Client: The target is bacterial small ribosomal subunit protein bS18.

Target sequence: MNQTTTDKHCHFCVNQLDKVDWKDIPTLQRFMSHYNRIVPGRRTGLCAKHQRKVTRAIKRAREMGLMPFVRK

Starting minibinder: SEAEARRYRKRIKELKKLAAKYAADFDNASPARRRKVYQIRIEAAKLFKKLYPNDKVLQRLFDARIKQLEELVAAQ

The two are predicted to dock like this:
């Protein structure tokens, strides 16, 4: 059994947070770059599972007008 | 009502398209064009509030977004 599903460095795994809340804008902003790009997984430290959930949550927040789209 | 919700969603789609048009090359946009983009986004946020009148979390998020956008308009 590999360790990639529970990652020591993943914010959500470390804090035992099973869900990524798209309404929690401050948390999602931690995973956004200066140009409002979603930071790639290698830089976020998120496990693959939570990277996918964060990406989906950010895209939903953008569609609701609560987070900006990529600049330029 | 359902008819009102349909009108709000349609208007939001129109506003998103309009904002995208004015936001082209935004870093080089005039202050007037930047103000227009922010004002369009304020209108959309107000419509989102009408779509979710009973969601207190969303109401607070959209109010904060509107305030932020109004500050950006004033800063232009």
């Amino acid at each position: 059994m590999n360790q990639t599903t529970t990652d020591k460095h993943c914010h959500f795994c470390v804090n035992q947070l099973d869900k990524v809340d798209w309404k929690d804008i401050p948390t999602l902003q931690r995973f956004m770059s200066h140009y409002n790009r979603i930071v790639p997984g290698r830089r976020t430290g998120l496990c693959a599972k939570h990277q996918r959930k964060v990406t989906r949550a950010i895209k939903r927040a953008r569609e609701m007008g609560l987070m900006p789209f990529v600049r330029k | 009502s359902e008819a009102e919700a349909r009108r709000y969603r349609k208007r939001i789609k129109e506003l998103k398209k309009l904002a995208a048009k004015y936001a082209a090359d935004f870093d080089n946009a005039s202050p007037a064009r930047r103000r227009k983009v922010y004002q369009i986004r304020i209108e959309a946020a107000k419509l989102f509030k009408k779509l979710y009148p009973n969601d207190k979390v969303l109401q607070r998020l959209f109010d904060a977004r509107i305030k932020q956008l109004e500050e950006l308009v004033a800063a232009q």

Consultant: Every structure here, and every verdict on whether a swap strengthens, weakens or preserves binding, is computed rather than measured.

Client: What does A45V, in the binder's second helix, do in the first round?

Consultant: It is expected to help, and is carried forward. Alanine has no steady target contact, while valine just reaches the target's G65. Glycine has no side chain, so it probably leaves room for the extra bulk. Elsewhere, binder R41 gains a hydrogen bond to the backbone of target K72, and binder V57 loses touch with target K23.

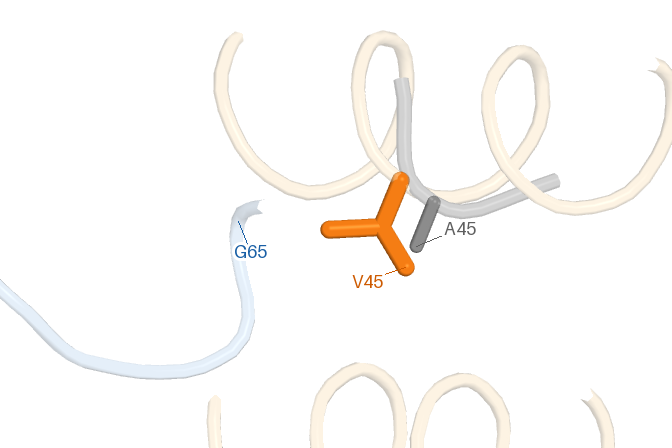
A45V beside target G65, with the old side chain gray, the new one orange and the target blue. Only one of the repeated predictions is pictured each time, with dashes for its possible hydrogen bonds; some don't hold up in repeat predictions, and the text doesn't count them.

Client: What about F48W, on the same helix?

Consultant: It ranks lower than the best design so far. Both rings rest against target M64, but binder K16 loses its hydrogen bond to the backbone of target E63. The larger tryptophan may push the surfaces out of register.

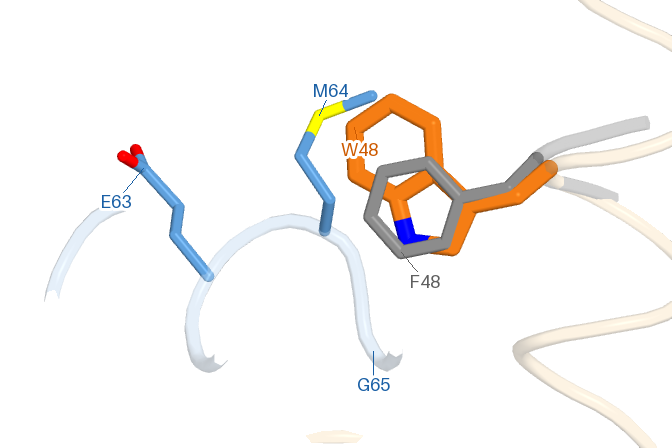
F48W with target E63, M64 and G65.

Client: And F48H?

Consultant: It is predicted to bind worse, so F48 stays. Histidine keeps the contact with target M64 and adds hydrogen bonds to the backbone of E63 and M64. These perhaps fail to repay the cost of burying a smaller, more polar ring.

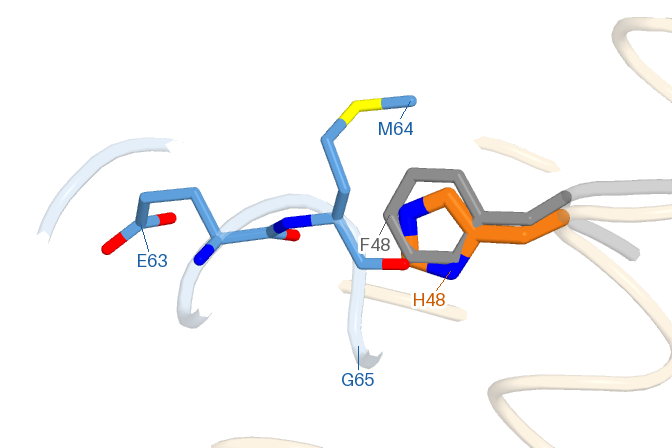
F48H with target E63, M64 and G65.

Client: How does E2L, in the first helix, fare?

Consultant: It ranks about the same and is not kept. Neither glutamate nor leucine makes steady contact with the target from there.

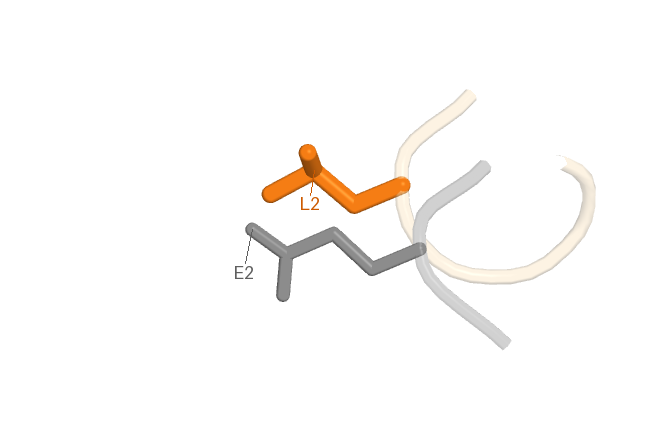
E2L, with no target residue near enough to draw.

Client: What happens with R41E, in the second helix?

Consultant: The calculation favors it, and it joins the best design so far. Arginine lies against target K72 and hydrogen-bonds to its backbone; glutamate makes both kinds of contact with target F69 instead. Binder K16 also reaches F69, while binder V45 and F48 settle against target G65. A negative charge plausibly suits a stretch of target carrying the positive R71 and K72.

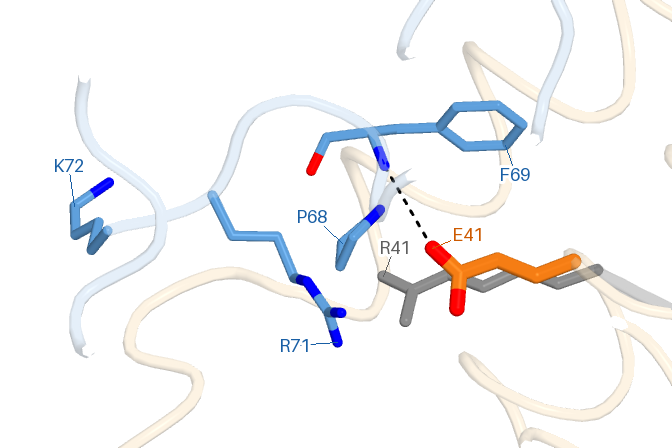
R41E with target P68, F69, R71 and K72.

Client: And E41L at that position?

Consultant: That is predicted to bind far worse, so E41 stays. Leucine loses the hold on target F69 and finds no steady partner. Binder K16, F48 and R65 also lose contact with target F69, G65 and M67, respectively. Glutamate's polar end seems to help seat this whole stretch.

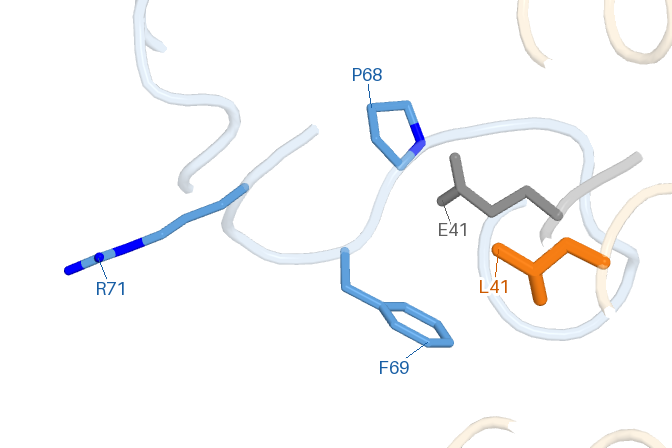
E41L with target P68, F69 and R71.

Client: What comes of A19N, in the first helix?

Consultant: It ranks higher and is kept. Alanine only grazes target F69, whereas asparagine sits against it, probably thanks to its longer reach. Binder D25 also gains a hydrogen bond between its backbone and that of target K72.

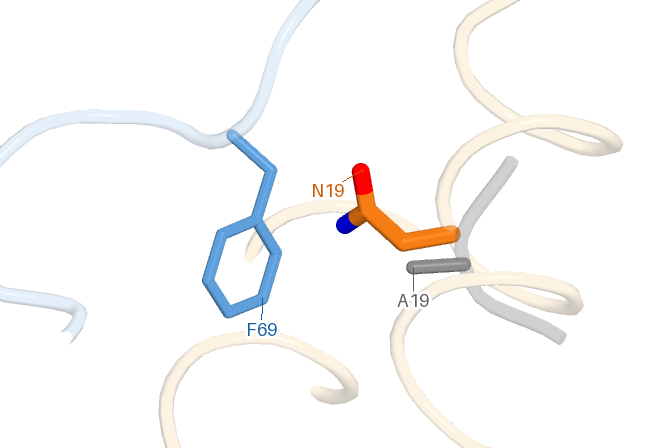
A19N beside target F69.

Client: How about A24H, in the following loop?

Consultant: Predicted binding is essentially unchanged, so A24 remains. Alanine merely brushes target K72 and histidine has no steady contact, so little appears to be at stake.

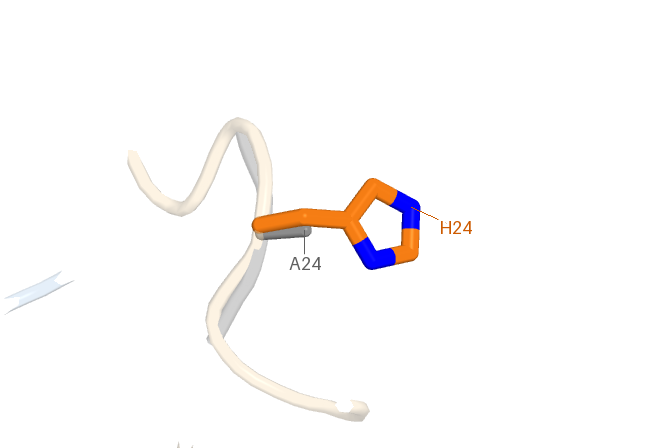
A24H, with no target residue close enough to show.

Client: And D27Y, in the same loop?

Consultant: It ties with the best design so far and is set aside. Tyrosine keeps aspartate's contact with target Y35 and adds hydrogen bonds to the backbone of Y35 and N36. The contacts don't explain why this brings no gain.

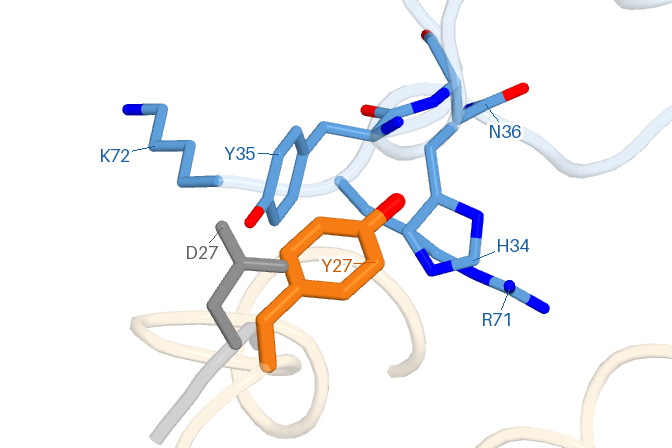
D27Y with target H34, Y35, N36, R71 and K72.

Client: What does the round with A44L, in the second helix, show?

Consultant: The swap is expected to hurt and is dropped. Either residue touches target F69, but with leucine, binder N19 loses its contact there. The bulkier side chain may crowd out its neighbor.

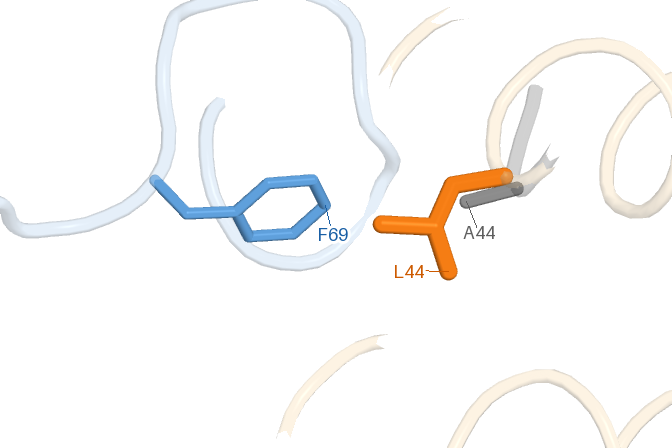
A44L beside target F69.

Client: What about the loop swap F26Y?

Consultant: The calculation is indifferent, and F26 stays. Both rings lie against target R71. The variant adds a backbone-to-backbone hydrogen bond with target K72, but that bond does not use the new hydroxyl.

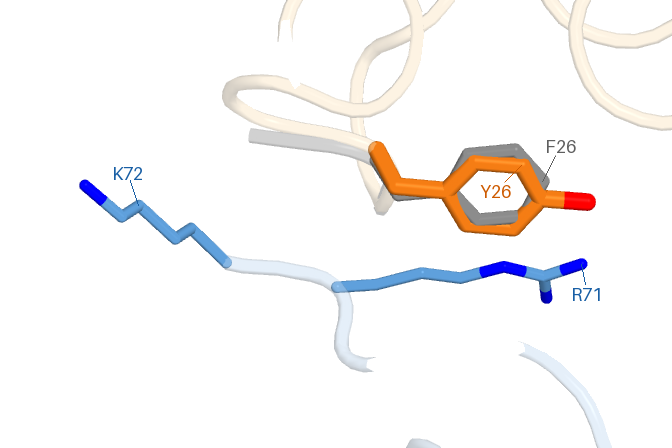
F26Y with target R71 and K72.

Client: How does N19M compare?

Consultant: It ranks lower, so N19 is retained. Methionine still meets target F69, but binder A23, D25 and D27 lose their contacts with target R71, K72 and Y35, respectively. With alanine also ranking below asparagine, a compact polar residue may offer enough reach without displacing the adjoining loop.

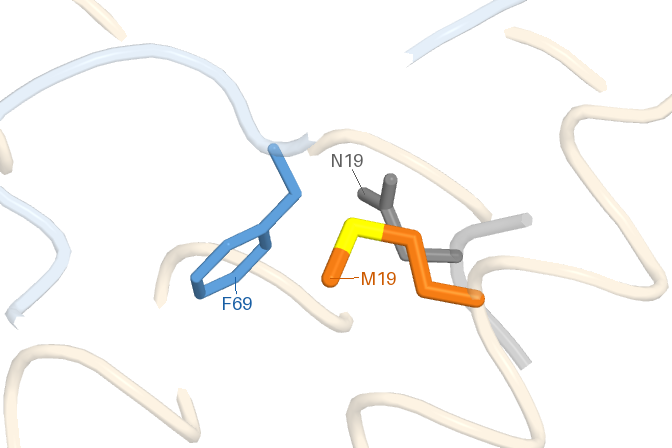
N19M beside target F69.

Client: And F48Y, in the second helix?

Consultant: It is predicted to bind about equally well and is not adopted. Tyrosine stays against target M64, trades G65 for E63, and hydrogen-bonds to the E63 backbone. Taken with tryptophan and histidine, this suggests the site prefers a single six-membered ring.

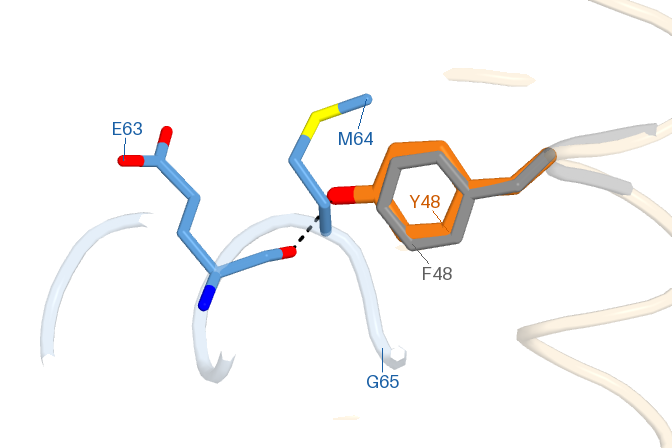
F48Y with target E63, M64 and G65.

Client: What does F62Y do in the third helix?

Consultant: It leaves the ranking about level, so F62 remains. Both rings contact target L66. Tyrosine adds a hydrogen bond to the backbone of target M64, but binder V45 and R65 part from target G65 and L66, respectively. Gain and losses may cancel.

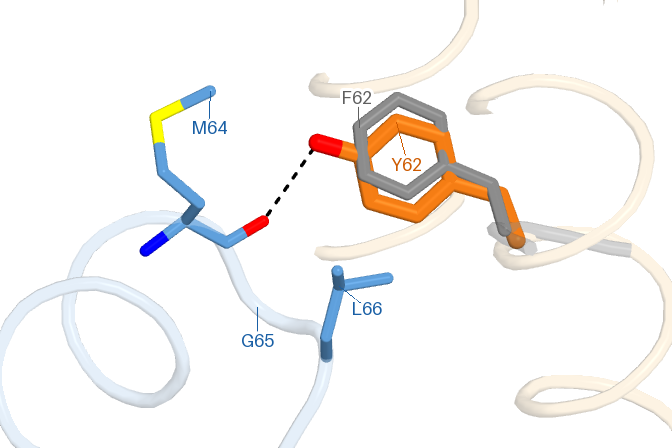
F62Y with target M64, G65 and L66.

Client: And R65M, further along that helix?

Consultant: The calculation strongly disfavors it, and R65 stays. Arginine lies along target L66 and P68, near the like-charged R71. Methionine keeps both contacts, adds target M67 and removes that repulsion, so its own contacts don't explain the drop. Elsewhere, binder K16 loses target F69, binder A23 shifts from target R71 to F69, and binder D25 loses its bond to target K72. That rearrangement may be the cost, although binder F26 gains target V70 and binder E41 bonds to the F69 backbone.

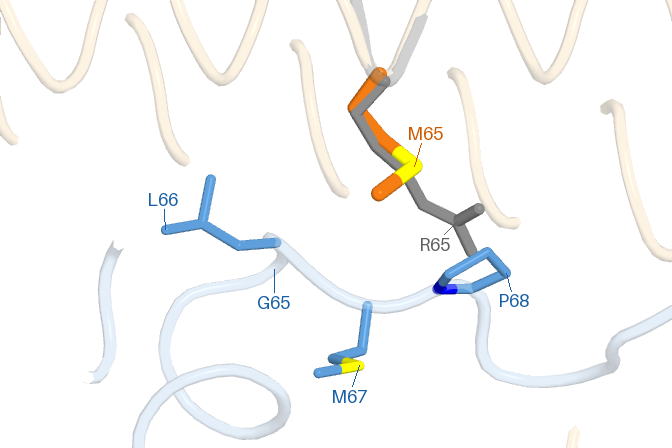
R65M with target G65, L66, M67 and P68.

Client: What about K16H, in the first helix?

Consultant: It is predicted to bind worse and is not kept. Histidine touches target E63 and F69 but lacks lysine's hydrogen bond to the E63 backbone. Binder F48 gains contact with E63, while binder R65 loses target P68. Lysine's long, flexible chain probably places its hydrogen-bond donor better.

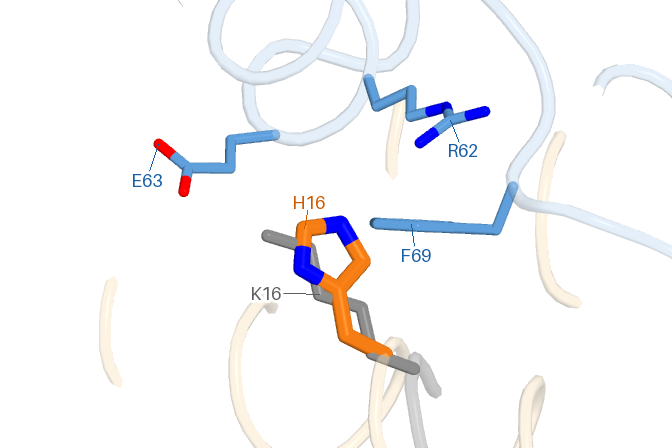
K16H with target R62, E63 and F69.

Client: Which design is best overall?

Consultant: The one carrying A45V, R41E and A19N. It ranks far higher than the start, and its interface is predicted with confidence.

Final sequence: SEAEARRYRKRIKELKKLNAKYAADFDNASPARRRKVYQIEIEAVKLFKKLYPNDKVLQRLFDARIKQLEELVAAQ

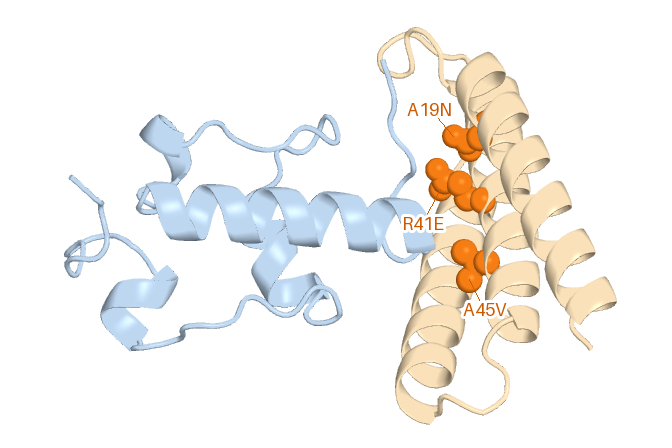
The whole final complex, with the target pale blue, the binder pale orange and side chains that differ from the start as orange spheres.

Client: So what does this target want from a binder?

Consultant: The predictions favor a close fit along the target's E63 to K72. Around target F69, they favor a binder with lysine at 16 to reach the E63 backbone, a compact asparagine at 19 and a small alanine at 44. Position 41 does best as glutamate, which in the final model touches target F69 and forms a salt bridge with R71.

Against target M64 and G65, they favor phenylalanine or tyrosine at binder position 48 and valine at 45. Arginine at binder position 65 is preferred to methionine despite the nearby positive charge. Binder Y52, L58, L61 and F62 cover target M64, W22, K23 and L66, though of these only F62 is varied, and it tolerates tyrosine.

The calculations argue most strongly against leucine at 41 and methionine at 65, and also against extra bulk at 19 or 44, histidine at 16, and tryptophan or histidine at 48. Added hydrogen bonds at 26, 27, 48 and 62 bring no predicted gain, so judge each swap by its effect on the whole interface.